# Reading a nanobody interface through its mutations

The target is a small DUF2835 domain-containing protein from the bacterial family Alteromonadaceae. Its sequence, which may be one domain of the full protein, is: MLSSYFFTLDVSYTECQSLYSGSFFDVVLVAENGTRVQVPINLLKQHINSRGIYGRFRLLTDQNHKAIAFERLR

The binder is a nanobody, and it starts as: QVQLQESGGGLVQPGGSLRLSCAASGFTFSIYSMSWVRQAPGEGREWVSYISRNGGRTYYADSVKGRFTIARDNVKNTLYLLMDSLKSDDTAVYYCARLTLVLTRNRPTIVFDVWGQGTQVTVSS

Folding the sequences together gives this model.
Amino acid sequence: MLSSYFFTLDVSYTECQSLYSGSFFDVVLVAENGTRVQVPINLLKQHINSRGIYGRFRLLTDQNHKAIAFERLR
Amino acid sequence: QVQLQESGGGLVQPGGSLRLSCAASGFTFSIYSMSWVRQAPGEGREWVSYISRNGGRTYYADSVKGRFTIARDNVKNTLYLLMDSLKSDDTAVYYCARLTLVLTRNRPTIVFDVWGQGTQVTVSS
């Protein structure tokens, strides 16, 4: 069974520098419903561009809470 | 279960040295950055030092620079704080803490998500 979590992100490129530092393997995201979900930081890196991370995203997780997909919706 | 356990505290004379250890278990130690944080009697917690997950970057509070050294052994899953030239102001309970990155809408924030029980360091003549 898959669970869905939704995130609205607007993180500037400058603020994304901590994601590239190599200091962290995981990040805790706070969903629109307030749920905290830990994901590999590489899932976020896929969505970094010159603006940073911008948009609304959906995280799909399996029954063991492992991230399956992290996709921009808009 | 995720656990951090400090040891190595004790009573020491001013100018003395101590080595604190923090044993990690229940998680993959080598993928987390770590810090030492201390709390003196009647005071809030004060960040002391930071080390990146591979040990390549270290940072220190101004109050301890040049006297304290943070180190880690990712094979033994152990964090260290080598304290030299101890002063009475260093008297505190010392905690090791695991760092995580929390991302809210627009700002990544570093938080301490796992703490040890603390080890007492007392610097007294």

Residues are numbered sequentially along each chain, not by an antibody scheme. The site on the target spans strands (T8 to V11, D26 to V30, R36 and Q38), helical positions including E15 and S18, and a loop from G22 to F25. Every structure and binding effect here is a computed prediction, presumably a reasonable guess but never a measurement.

Each candidate is built on and compared with the working design, the best sequence so far.

## T100W/I110D

With T100W/I110D, the binder is predicted to bind less tightly. In the binder's CDR3 loop, T100 only grazes target F24 and V28, while I110 rests against F24. The candidate has no reliably modelled pose. A bulky tryptophan or a charge beside that aromatic ring could be responsible, and neither is kept.

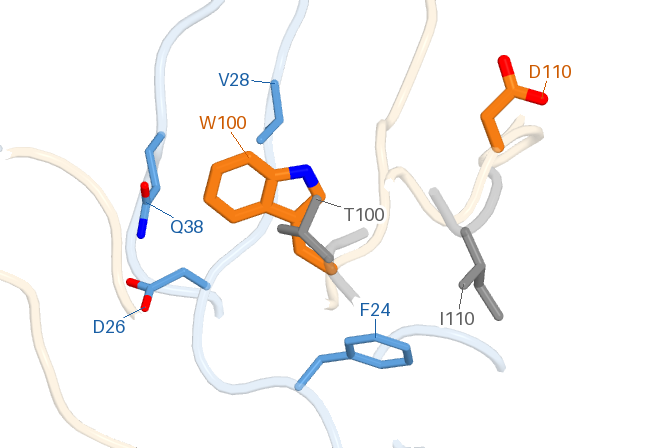
T100W/I110D, with old side chains in gray, new ones in orange, and target F24, D26, V28 and Q38 in blue. Each close-up shows one of several predicted models, with close polar atoms joined by dashes; the discussion ignores those that don't recur across predictions.

## I31H

Applied to this binder, I31H is predicted to be beneficial. Both side chains at this CDR1 position lie against target F25, and histidine's flat ring may suit the phenylalanine better. Binder R107 loses its salt bridge to target E15 in this model, but the candidate becomes the working design.

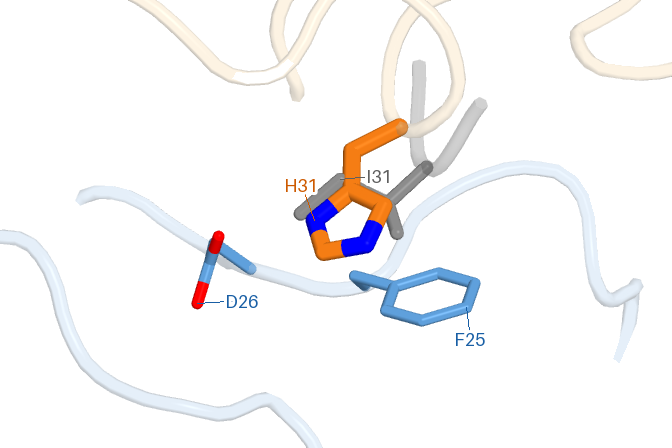
I31H beside target F25 and D26.

## S33P

The S33P variant's modelled grip is tighter than before. In the working design, this CDR1 serine only brushes target S23. Proline settles against target F24, and binder L99 now meets that ring too. Fuller nonpolar cover for F24 is a plausible explanation, and S33P is carried forward.

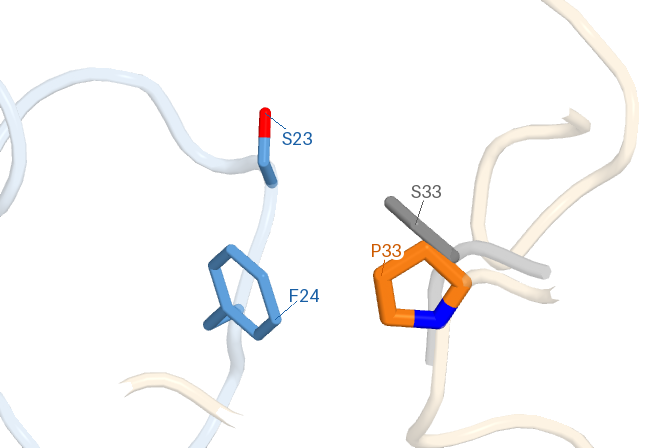
S33P beside target S23 and F24.

## H31R/L101N

Predicted binding moves downward after H31R/L101N. Binder R31 stays against target F25 and adds a salt bridge to target D26. In CDR3, N101 keeps leucine's contacts with target F24 and V27 and its backbone hydrogen bond to V28. The contacts don't explain the drop. A polar amide may fit this greasy spot poorly, but either mutation could be at fault, and both are dropped.

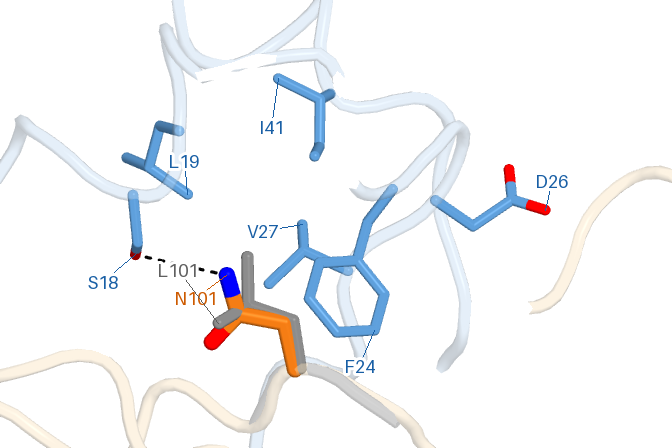
L101N among target S18, L19, F24 and V27.

## L101E

With L101E, the binder is expected to hold the target less tightly. Glutamate preserves the contacts with target F24, V27 and V28 and even adds a hydrogen bond to target S18. Taking a charge out of water and placing it among hydrophobic groups probably costs more than that bond repays. L101 stays.

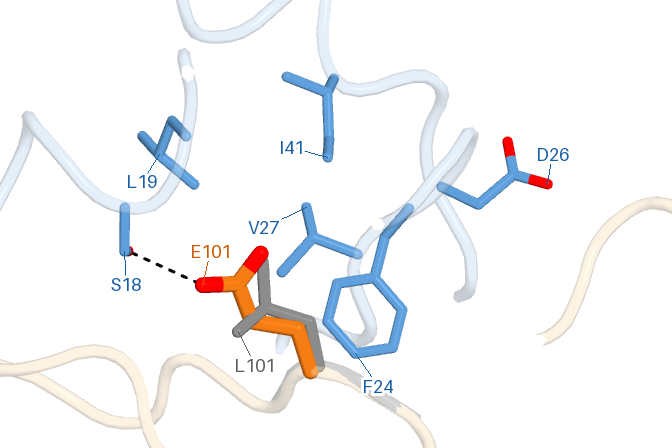
L101E among target S18, L19, F24 and V27.

## P33N

P33N is predicted to be detrimental to binding. Asparagine hydrogen bonds to the backbone of target S23, but position 33 and binder L99 both lose their packing against target F24. Although nearby contacts also shift, this supports the idea that covering F24 is worth more than a polar contact here. Proline stays.

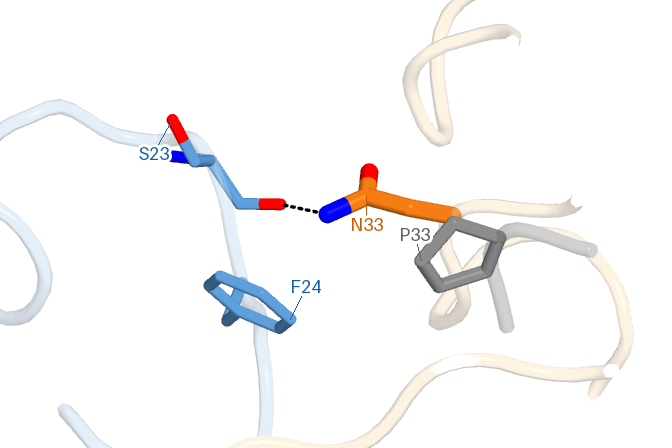
P33N beside target S23 and F24.

## R53N/L103Q

The R53N/L103Q variant's computed grip is far looser than before. In CDR2, R53 normally hydrogen bonds to the backbone of target G22 and S23 and leans on S23 and F24. In CDR3, L103 nestles among target L9, V11 and L29 while its backbone pairs with target V28 and V30. The candidate has no dependable pose, the two effects cannot be separated, and it is set aside.

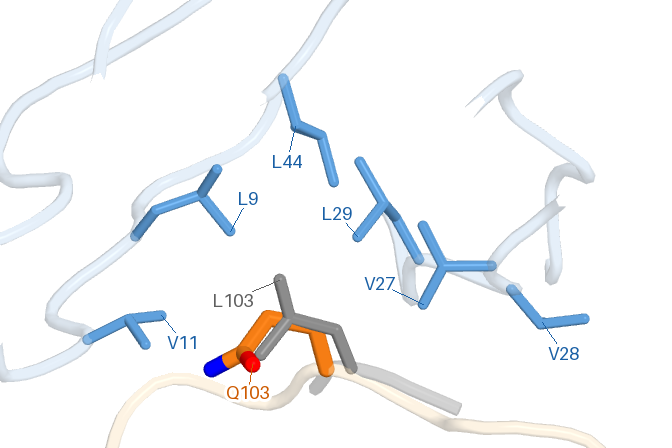
L103Q among target L9, V11, L29 and L44.

## V102D

Per the model, binding moves downward after V102D. This CDR3 valine makes only light contact with target V27, V28, V30 and R36. Aspartate forms a salt bridge with R36, but its neighbors rearrange. Despite some new packing, binder L103 loses target L9 and its backbone bond to target V30, and binder R105 loses its backbone bond to target D10. The salt bridge seems to come at the expense of strand pairing, and V102 stays.

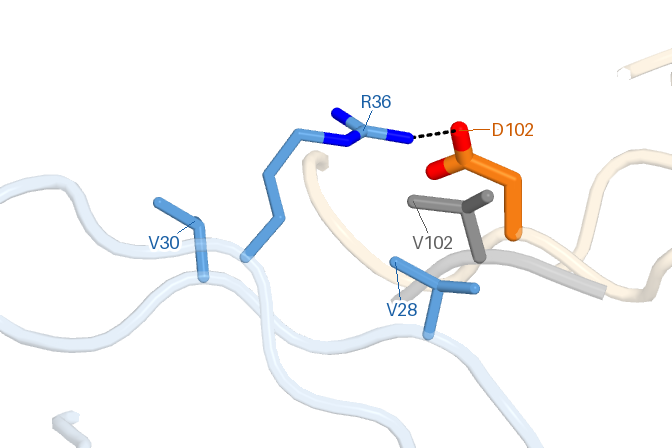
V102D beside target V28, V30 and R36.

## Y32W/L101S

With Y32W/L101S, the binder is predicted to bind far less tightly. In CDR1, tryptophan lies against target Q38, where tyrosine makes a hydrogen bond. Binder S101 retains target F24 and the backbone bond to V28 but no longer reaches V27. A small polar residue probably underfills leucine's place, though the tryptophan may contribute. Neither is kept.

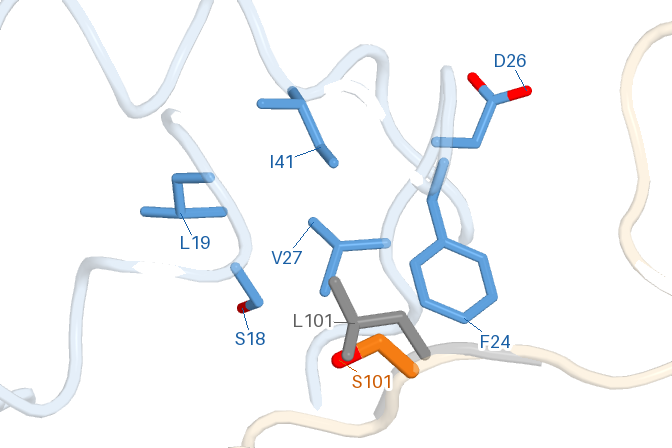
L101S among target S18, L19, F24 and V27.

## R107L

R107L is predicted to be roughly neutral. In the current working design, this CDR3 arginine again forms a salt bridge with target E15. Leucine keeps touching E15 without the charge pair, which suggests that the bridge adds little. The working design is unchanged.

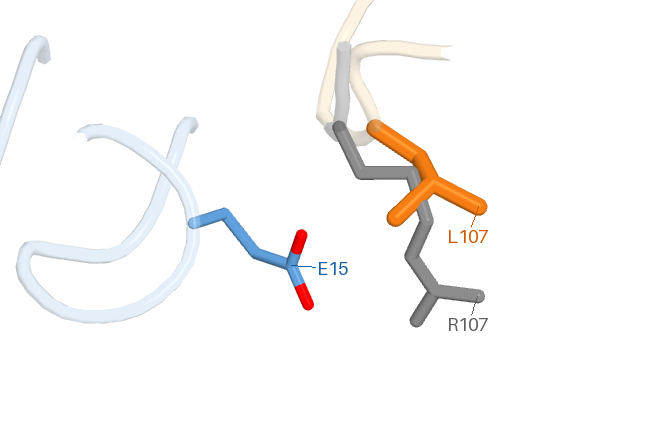
R107L beside target E15.

## L103R

The L103R variant's modelled grip is far looser than before. Leucine's seat among target L9, V11 and L29 is hydrophobic, and with arginine the model cannot place the binder reliably. A long, charged side chain probably cannot settle there, and may disturb the backbone pairing with target V28 and V30 as well. L103 stays.

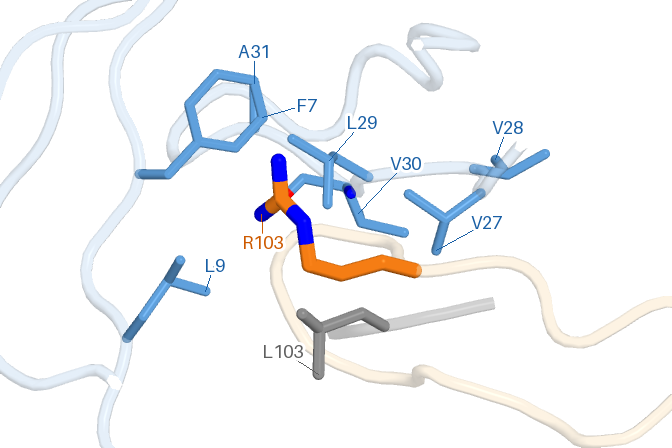
L103R laid onto the earlier design's pose, near target F7, L9, L29 and V30.

## R57S

Computed binding moves neither clearly up nor down after R57S. This CDR2 arginine hydrogen bonds to target S23, whereas serine makes no consistent contact. Binder R53 meanwhile picks up target F25. The hydrogen bond looks dispensable or easily offset, and the working design keeps R57.

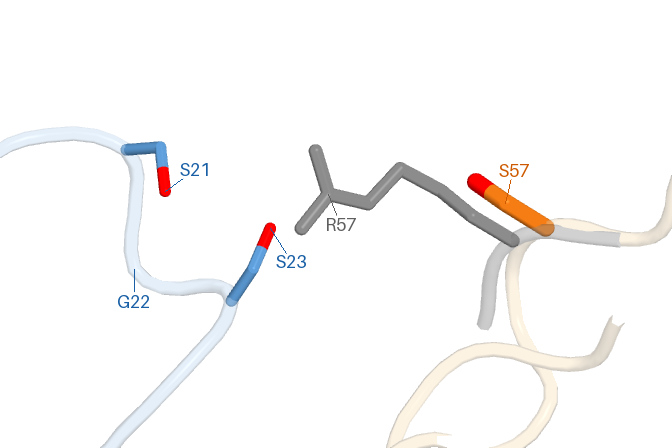
R57S near target S21, G22 and S23.

## N106P

With N106P, the binder is expected to bind far less tightly. This CDR3 asparagine hydrogen bonds to the backbone of target D10, while proline merely skims target E15. Binder L103 also loses target L9, and the backbone bonds from binder L103 and R105 to target V30 and D10 disappear. Proline's restricted backbone probably bends the loop out of its pairing shape, and the mutation is dropped.

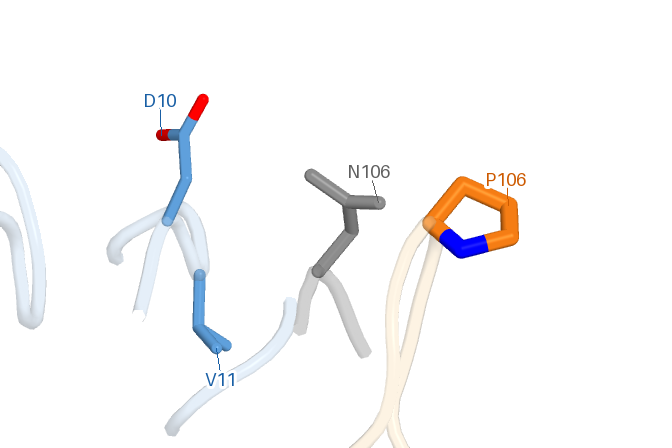
N106P near target D10 and V11.

## R53M

Applied to this binder, R53M is predicted to be about neutral. Methionine gives up arginine's hydrogen bonds to target G22 and S23, but lies along S23, F24 and now F25. The added packing may balance the lost bonds, or they may matter little. The working design is unchanged.

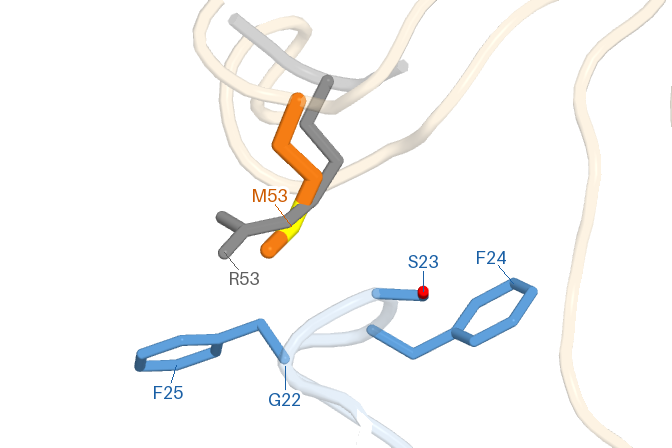
R53M along target G22, S23, F24 and F25.

## L103N/P108Q

The L103N/P108Q variant's predicted grip is far looser than before. It replaces both the leucine among target L9, V11 and L29 and the CDR3 proline resting on target E15, and no trustworthy pose emerges. This matches the other polar replacements of binder L103, though P108Q may share the blame. Both are dropped.

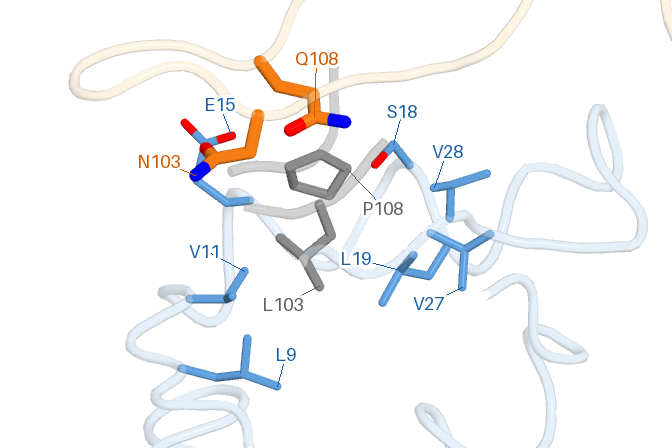
L103N/P108Q laid onto the earlier design's pose, near target L9, V11, E15 and S18.

## Y32F/R107K

Per the model, binding stays about level after Y32F/R107K. Lacking tyrosine's hydroxyl, binder F32 loses the hydrogen bond to target Q38 and hardly meets it. Binder K107 touches target E15 without a salt bridge. Neither polar interaction seems essential, and the working design stays as it is.

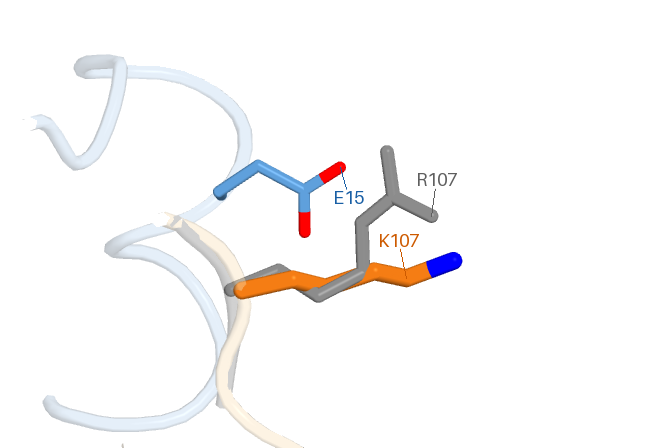
R107K beside target E15.

## R53H/N106R

With R53H/N106R, the binder is predicted to bind more tightly. Binder H53 trades arginine's contacts with target G22, S23 and F24 for packing against F25, the ring that binder H31 also meets. Binder R106 lies against target D10 in place of asparagine's hydrogen bond. Ring-to-ring contact could help, as could a positive charge near aspartate, although no salt bridge appears there. Neither mutation can be credited alone, and both enter the working design.

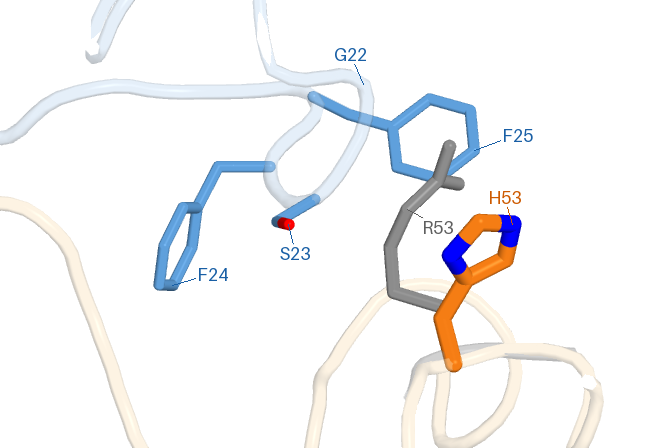
R53H along target G22, S23, F24 and F25.

## R106P

R106P is predicted to be strongly detrimental. Proline gives up target D10 and only grazes target E15. Binder L103 loses its backbone bond to target V30, binder T104 leaves V30, and binder L99 leaves target F24. Since this position accepts both asparagine and arginine, proline's effect on the backbone is the likely problem. R106 stays.

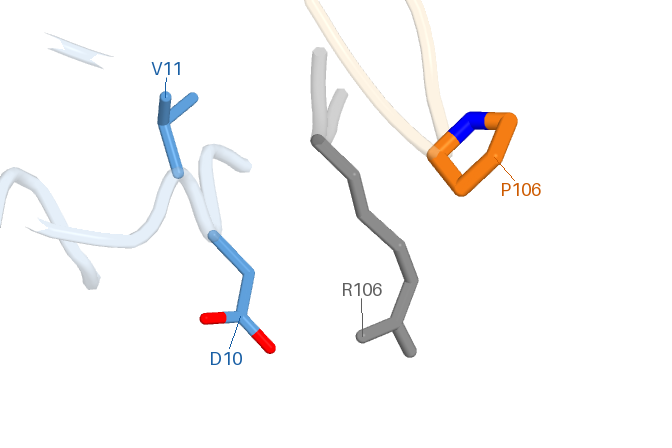
R106P near target D10 and V11.

## V102P

The V102P variant's computed grip is far looser than before. Valine touches the target only lightly, yet with proline there is no reliable pose. The position lies between binder L101 and L103, whose backbones pair with the target strand, so proline probably distorts that extended stretch. V102 stays.

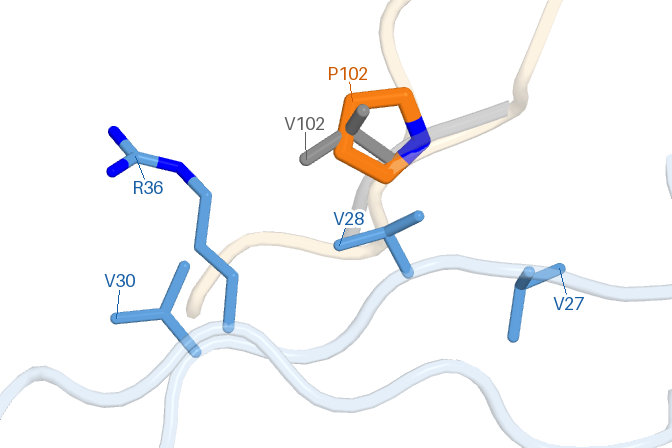
V102P near target V27, V28, V30 and R36.

## The resulting design: I31H/S33P/R53H/N106R

The best design overall carries I31H/S33P/R53H/N106R. Its interface is modelled with confidence, and its predicted binding is far better than the start's.

Its sequence is: QVQLQESGGGLVQPGGSLRLSCAASGFTFSHYPMSWVRQAPGEGREWVSYISHNGGRTYYADSVKGRFTIARDNVKNTLYLLMDSLKSDDTAVYYCARLTLVLTRRRPTIVFDVWGQGTQVTVSS

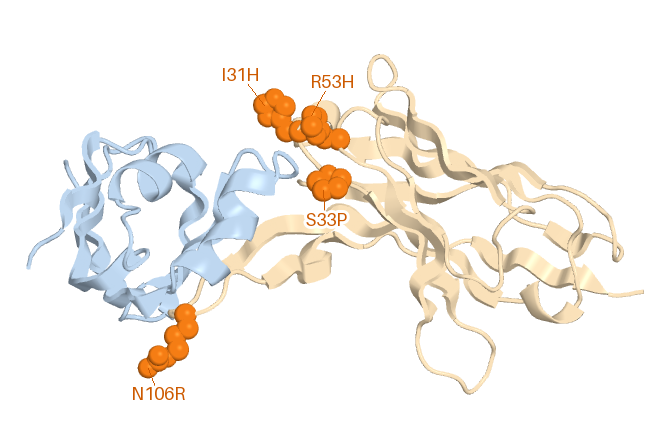
The whole final complex, with the target in pale blue, the binder in pale orange, and side chains that differ from the start as orange spheres.

## What this target wants from a binder

The predictions favor a CDR3 that pairs with the target's strands, backbone to backbone: binder L101 and L103 with target V28 and V30, and binder R105 with target D10. Hydrophobic side chains appear to anchor this stretch, with L101 against target F24 and V27, and L103 among target L9, V11 and L29. Every candidate with a polar or charged residue at either leucine position fares worse.

They also favor covering the target's aromatic loop. Binder P33, L99 and I110 give target F24 nonpolar company, while histidines at binder positions 31 and 53 meet target F25, although the benefit of H53 is seen only together with R106. Side-chain hydrogen bonds and salt bridges from binder positions 32, 53, 57 and 107 look negotiable.

What the predictions disfavor is proline at binder position 102 or 106, and any new polar contact bought at the cost of the hydrophobic anchors or the backbone pairing.